User: Which surface of protein ninG does this nanobody cover?

Target: MIPFKPKKKKCRNTECRSEFIAQRPMQVACGVPCAMALTRKANERKRAEQAKKERADTRAAKAKIKRRGDYVKDAQEAFNAFIRERDHSEPCISCGRYHTGQYHAGHYRTVGSHPELRFDERNCHKQCAPCNNHKSGNIVEYRINLVRKLGAESVEWLEGPHEAKHYAVEELVAITKLYRAKRRELVKVREGGRANGSQEAP

Starting binder: QVQLVESGGGLVQAGGSLRLSCVVSGSVSSIIFMGWYRQAPGKQRELVAAILSKGETVYVDSVKGRFTISKDNAKKTVYLQMNSLKPEDTADYFCNLDTRRGGFREVWGQGTQVTVSS

Computed backbone of the complex, before any changes:
């Protein structure tokens, strides 16, 4: 063992900083009171670091928490965007006219009265804002055009009794992902289709 | 017309595996989406997994890591590999596709029963 040569050092305690003769190679404090202060400060720093990490982790976890209603909204937005893209070249289902204004995804059987049909593609079609915003929704014209589009049997099915449906959060998340993906596929086909007329393989 | 035929269902013990197949027959011009749905007794049909024309997949959280959807375009078949099966997976499983022929048309199969015993 090589003998340790005492060295003049400054106490690492920022509240002291007194010069002292180090009796050991690893001595960083001038005496026991300052050594205890350094240990206490190190422990306080360590505890503060851990507390900061725990608060950040808690905030991150809470930021990921959504209410069920938020999941319904996300799924509805994704579904509605898909419907507008699906019907991109169609006129308004109710008035039969082409508009330059905003279009909506109009439900034939309303979501309020028929939540089980909320994400049924047969129950939702492109509709101009005036027709969509009317109190009655112009259901008579909607039905006439819907029969032409889907056939009477399909419309009668929509109008018949249906089992109640409760969408779990897990299902709503999957529906959201599904309809966002379906919309992206349709956009790619529409935009790519003008390039050279290539057909997608079956 | 387009028809879907599911197969591969059966009785299996919890922790076991099954592979479902769905064969598409008939003339199909453009398939955008193929999916698996399930319906447990007394419940509505719900999405399980889907695969899009470009290969993107979607799963419900309850089956992620256990189920794998895949397709074989040459055989016009979609598969659902179901591993680590649980009693909660007991249901009728239905295949579904969307096509672009003359607008959107949903096509459904008749289903195949999966029963998972404890």
């Amino acid at each position: 063992m090589i003998p340790f040569k005492p060295k003049k050092k400054k106490c690492r305690n920022t509240e002291c900083r007194s010069e002292f003769i180090a009796q050991r190679p690893m001595q960083v404090a001038c005496g026991v009171p300052c050594a205890m202060a350094l240990t206490r400060k190190a422990n306080e720093r360590k505890r503060a670091e851990q507390a900061k990490k725990e608060r950040a982790d808690t905030r991150a976890a809470k930021a990921k928490i959504k209410r069920r209603g938020d999941y319904v909204k996300d799924a509805q937005e994704a579904f509605n965007a898909f419907i507008r893209e699906r019907d991109h070249s169609e006129p308004c289902i109710s008035c039969g006219r082409y508009h330059t204004g905003q279009y909506h995804a109009g439900h034939y059987r309303t979501v309020g009265s028929h939540p089980e049909l909320r994400f049924d593609e047969r129950n939702c079609h492109k509709q101009c804002a005036p027709c969509n915003n009317h109190k009655s929704g112009n259901i008579v014209e909607y039905r006439i055009n819907l029969v032409r589009k889907l056939g009477a049997e399909s419309v009668e099915w929509l109008e018949g009794p249906h089992e109640a449906k409760h969408y779990a959060v897990e299902e709503l998340v999957a529906i959201t992902k599904l309809y966002r993906a379906k919309r992206r596929e349709l956009v790619k086909v529409r935009e790519g289709g003008r390039a050279n007329g290539s057909q997608e393989a079956p | 017309q387009v028809q879907l035929v599911e197969s591969g269902g059966g009785l299996v013990q919890a922790g076991g595996s099954l592979r479902l197949s769905c064969v598409v027959s008939g003339s199909v011009s453009s398939i955008i989406f193929m999916g698996w749905y399930r319906q447990a007794p007394g419940k509505q049909r719900e999405l399980v997994a889907a695969i899009l024309s470009k290969g993107e997949t979607v799963y419900v959280d309850s089956v992620k890591g256990r189920f794998t959807i895949s397709k074989d375009n040459a055989k016009k078949t979609v598969y659902l590999q179901m591993n680590s099966l649980k009693p909660e997976d007991t249901a009728d499983y239905f295949c579904n596709l969307d096509t672009r022929r003359g607008g959107f048309r949903e096509v459904w199969g008749q289903g195949t029963q999966v029963t998972v015993s404890s």

Reply: Mainly a helical face running from Glu170 to Val189, where charged and nonpolar side chains mix, along with the loop at Ala164 and Lys165. Numbering is sequential along each chain and follows no antibody scheme. All structures and outcomes here are computed rather than measured, so real binding may differ.

User: As a first step, could S29E weaken the interaction with the target?

Reply: Unlikely; predicted binding stays similar. Neither serine nor glutamate at this CDR1 position keeps a contact with the target, so the added charge has no evident partner. The starting design remains the current lead.

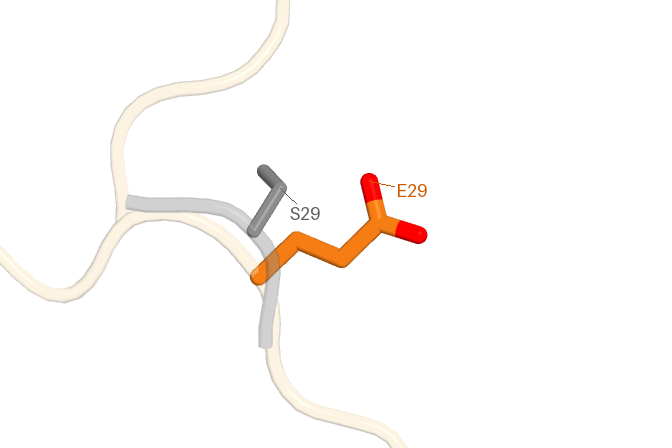
S29E is shown with the old side chain gray and the new one orange; target residues, blue in close-ups, are too distant to appear here. Throughout, dashed lines are the polar contacts of just the one model drawn; the text follows the consensus of the predictions, so the two can differ.

User: What verdict would you give E56I?

Reply: Very unfavourable; predicted binding drops sharply. Glu56 in CDR2 forms a salt bridge with the target's Arg184. Isoleucine cannot pair with that charge, which may be why the variant has no reliable placement on the target.

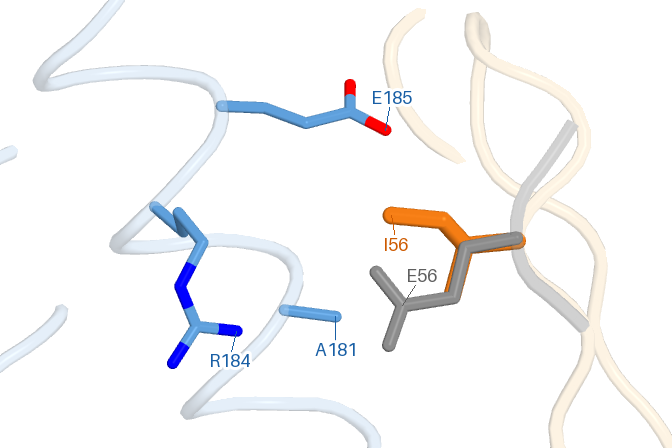
E56I is shown beside target Ala181, Arg184 and Glu185.

User: Is S53K a gain or a loss for binding?

Reply: A predicted loss. Ser53 in CDR2 hydrogen-bonds to target Glu185, and with lysine the binder's position becomes uncertain. Opposite charges look attractive, but a long lysine probably cannot reproduce the geometry of serine's short-range bond.

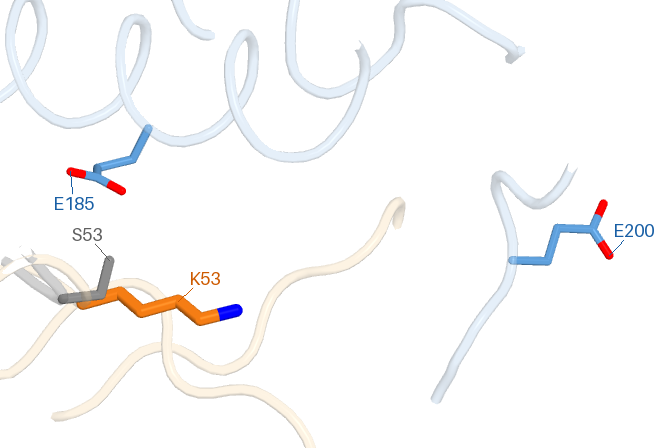
S53K is shown with target Glu185 and Glu200.

User: With R105S, would the complex be more or less stable?

Reply: About equally stable, as modelled. Neither residue at this CDR3 position engages the target consistently. The binder's neighbouring Phe104 picks up contact with target Leu150, without a clear benefit, so the starting design is still the current lead.

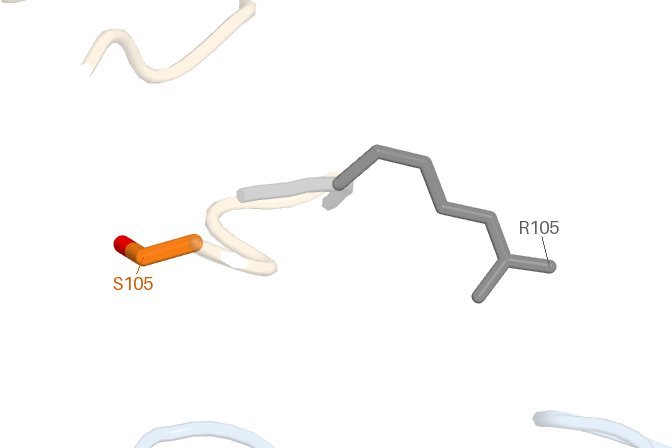
R105S is shown with the old binder laid onto the new pose and no target residue near enough to draw.

User: Give a verdict on I32L: tighter, looser or the same?

Reply: Tighter, by prediction. Ile32 in CDR1 only grazes target Glu185, whereas leucine nestles against Phe82, Lys182, Glu185 and Leu186. The two side chains are the same size, but leucine branches farther from the backbone, which may suit this patch better. Binder Val58 also gains contact with target Leu178, and binder Phe104 with target Leu150. This variant becomes the current lead.

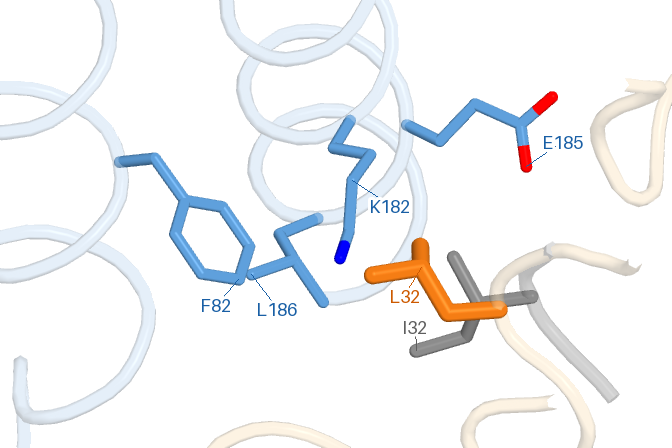
I32L is shown among target Phe82, Lys182, Glu185 and Leu186.

User: Does E106D help or hurt that lead?

Reply: Neither, according to the prediction. Glu106 in CDR3 has no lasting target contact, and the shorter aspartate only brushes target Arg122. That seems too marginal for the opposite charges to matter, and the replacement is not kept.

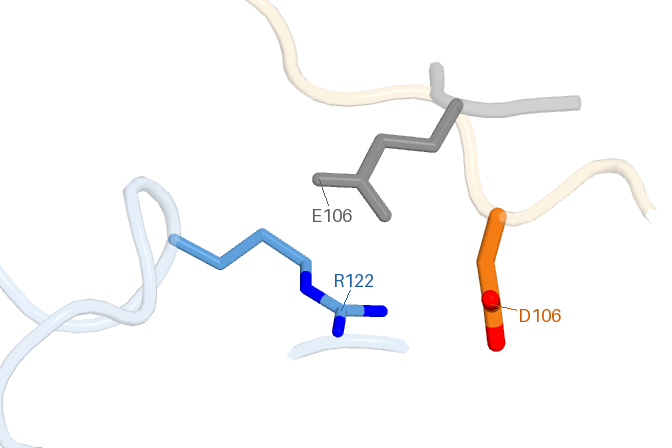
E106D is shown near target Arg122, with the old binder laid onto the new pose.

User: Could E56L weaken the interaction?

Reply: Yes, it is expected to weaken it greatly. The salt bridge to target Arg184 is again removed, and no dependable pose emerges. Two nonpolar replacements faring so poorly suggest that the charge pair matters. Glu56 stays.

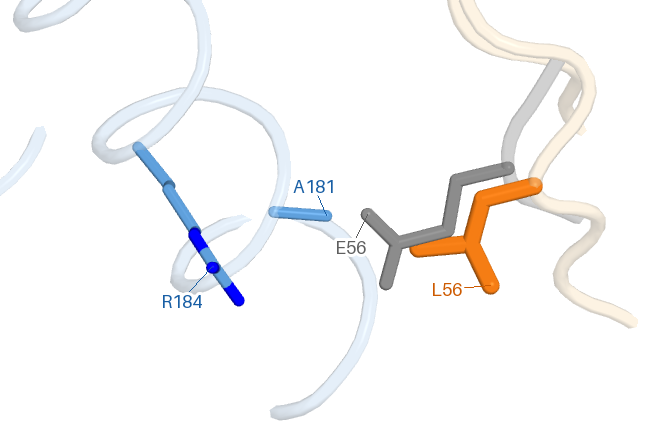
E56L is shown beside target Ala181 and Arg184.

User: What is your verdict on F104Y?

Reply: Neutral; computed binding is flat. Phe104 in CDR3 rests against target Arg122 and Leu150, while tyrosine, with its extra hydroxyl, lies against Arg86 instead. It looks like an even trade, and the current lead keeps phenylalanine.

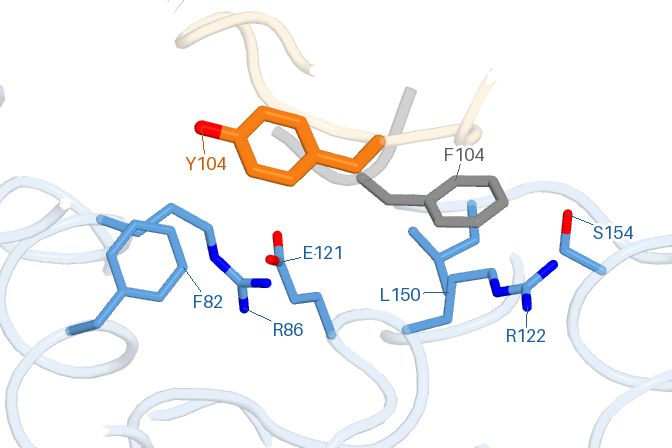
F104Y is shown with nearby target residues, including Arg86, Arg122 and Leu150.

User: Would you call R101V a gain or a loss?

Reply: A wash, in the prediction. Neither arginine nor valine at this CDR3 position holds on to the target, which may explain why such different chemistry has so little effect. The current lead is unchanged.

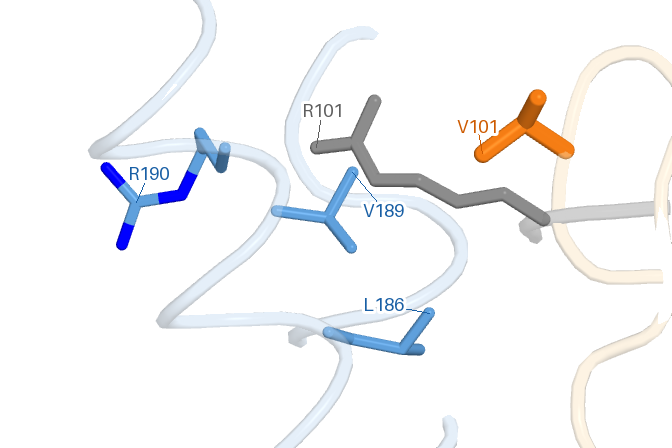
R101V is shown with target Leu186, Val189 and Arg190.

User: If R100I went in, would the complex be more or less stable?

Reply: It is predicted to be more stable. Arg100 in CDR3 touches target Val189 in the starting design but has no persistent contact in the current lead. Isoleucine sits against both Leu186 and Val189, plausibly shielding these nonpolar side chains from water. The current lead now carries I32L and R100I.

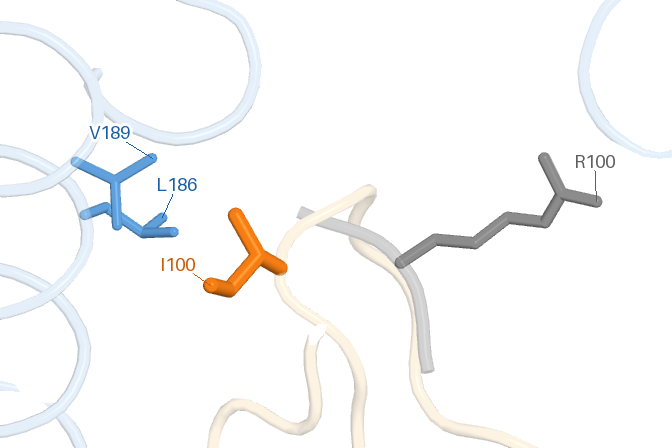
R100I is shown beside target Leu186 and Val189.

User: Is binding tighter, looser or the same with K54D?

Reply: Looser, as modelled. Lys54 in CDR2 makes a backbone hydrogen bond to target Glu185 and lies along Glu185 and Lys188. Aspartate keeps none of this, perhaps because it is short and repelled by Glu185. The binder also shifts, separating its Phe33 from target Lys182 and its Leu47 from target Ala174. Lysine stays.

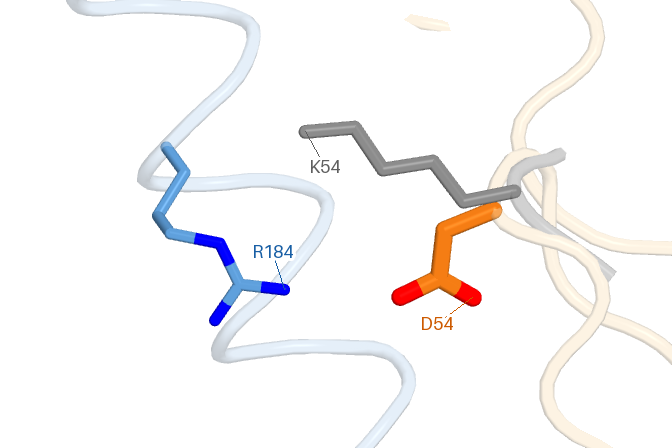
K54D is shown near target Arg184, with the old binder laid onto the new pose.

User: Does L52K help or hurt?

Reply: It hurts predicted binding badly. Leu52 in CDR2 covers target Ala181, Lys182 and Glu185, while the lysine variant cannot be placed with confidence. A positive charge may be hard to bury so close to target Lys182 and Arg184. The current lead stands.

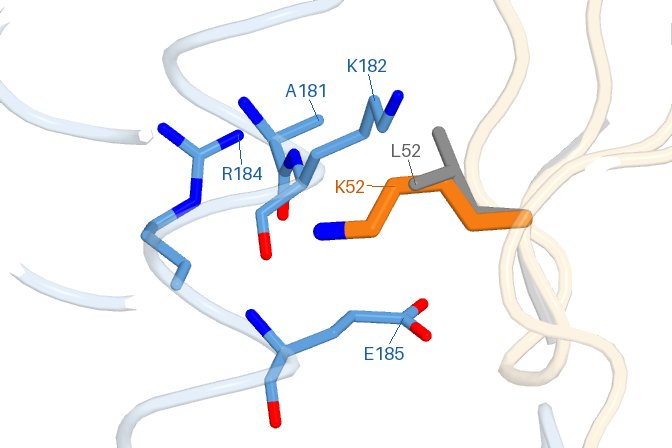
L52K is shown with the variant laid onto the earlier design's pose, beside target Ala181, Lys182, Arg184 and Glu185.

User: Could L52M weaken the interaction?

Reply: Unlikely; it is expected to stay similar. Methionine, also nonpolar, meets the same three target residues as leucine. Elsewhere, contacts are reshuffled: binder Gln44 gains a hydrogen bond to target Lys165, for example, while binder Val58 leaves target Ala174. This step is not carried forward.

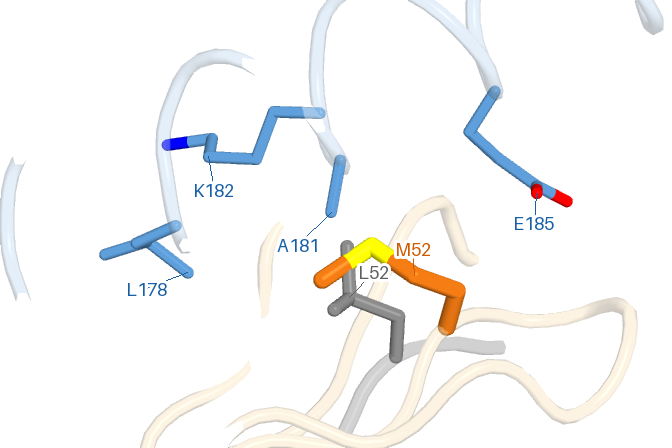
L52M is shown with target Leu178, Ala181, Lys182 and Glu185.

User: How would you judge L52G?

Reply: Neutral; predicted binding is level. Glycine gives up leucine's packing and only skims target Glu185. The pose shifts, bringing binder Phe33 against target Ala181 and Glu185, although binder Leu32 loses target Lys182. The ring may compensate for the missing side chain, which suggests that lysine's problem is its charge more than the loss of leucine. The current lead retains Leu52.

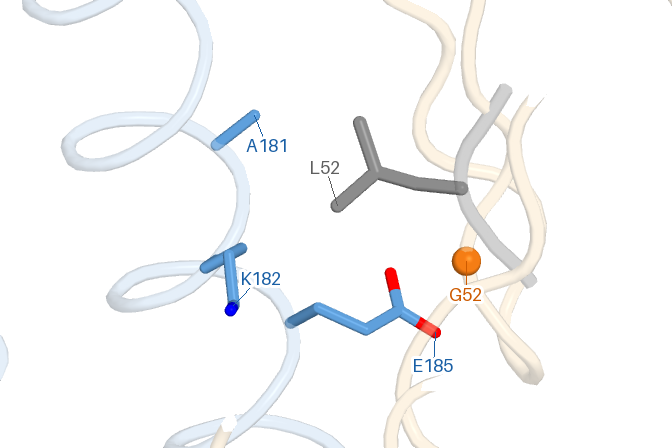
L52G is shown beside target Ala181, Lys182 and Glu185.

User: Is I100K a gain or a loss, in your view?

Reply: A loss, going by the prediction. Lysine still reaches target Val189 but gives up isoleucine's contact with Leu186. Like the earlier arginine, it is long and charged, apparently a poorer match for this nonpolar patch. Ile100 stays.

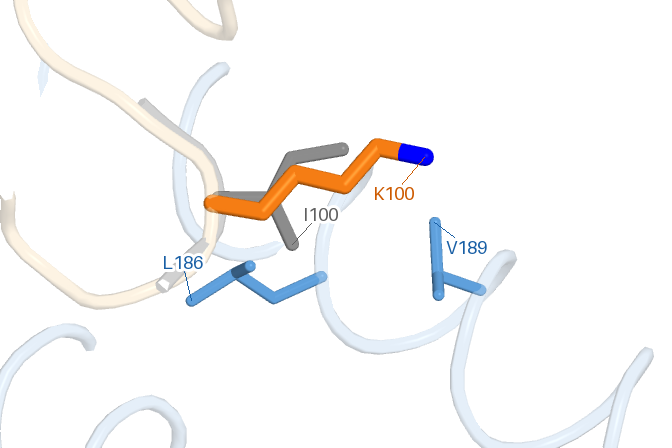
I100K is shown with target Leu186 and Val189.

User: Would F33A make the complex more or less stable?

Reply: Much more stable, as computed. Phe33 in CDR1 leans on target Lys182, which alanine scarcely reaches, and binder Ala50 gains contact with target Leu178. Removing the bulky ring may let the binder settle better on the helix, though the contacts alone do not explain so large a gain. This variant becomes the current lead.

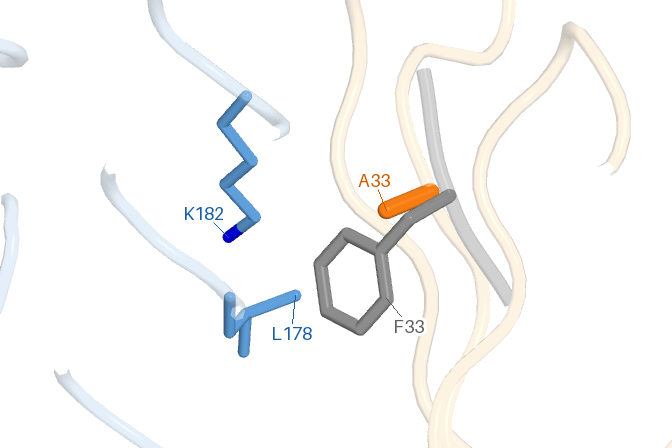
F33A is shown beside target Leu178 and Lys182.

User: Which design comes out best overall?

Reply: The one combining I32L, F33A and R100I. It is predicted to bind far better than the starting design, and its interface is modelled with confidence.

Final binder: QVQLVESGGGLVQAGGSLRLSCVVSGSVSSILAMGWYRQAPGKQRELVAAILSKGETVYVDSVKGRFTISKDNAKKTVYLQMNSLKPEDTADYFCNLDTIRGGFREVWGQGTQVTVSS

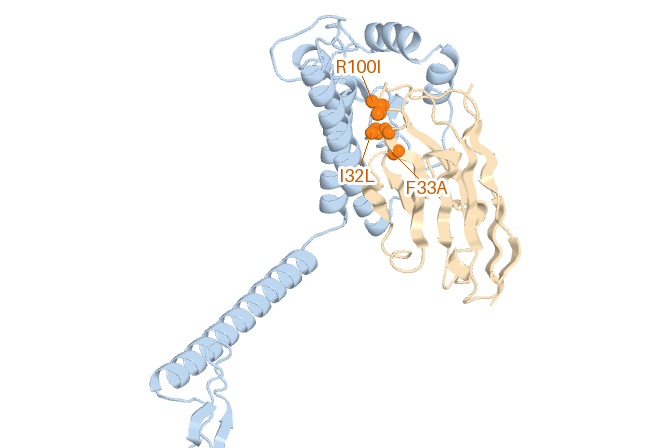
The whole final complex is shown with the target pale blue, the binder pale orange and the side chains changed by I32L, F33A and R100I as orange spheres.

User: So what does this target want from a binder?

Reply: The predictions favour aliphatic side chains around target Leu186: leucine at binder position 32, which also reaches Phe82 and Lys182, and isoleucine at 100, which also reaches Val189. At 33 they prefer a small alanine to phenylalanine.

In CDR2, they favour Glu56 paired with target Arg184, and Ser53 and Lys54 engaging target Glu185. Position 52 accepts uncharged leucine, methionine or even glycine. The binder's Gln44, Leu47, Val58, Val60 and Ser62 cover the loop and the earlier part of the helix, and its Asp98 pairs with target Lys182, though no replacement tests these.

The predictions argue against nonpolar replacements at 56, aspartate at 54, and lysine at 52, 53 or 100. The replacements tried at 29, 101, 104, 105 and 106 make little difference to expected binding.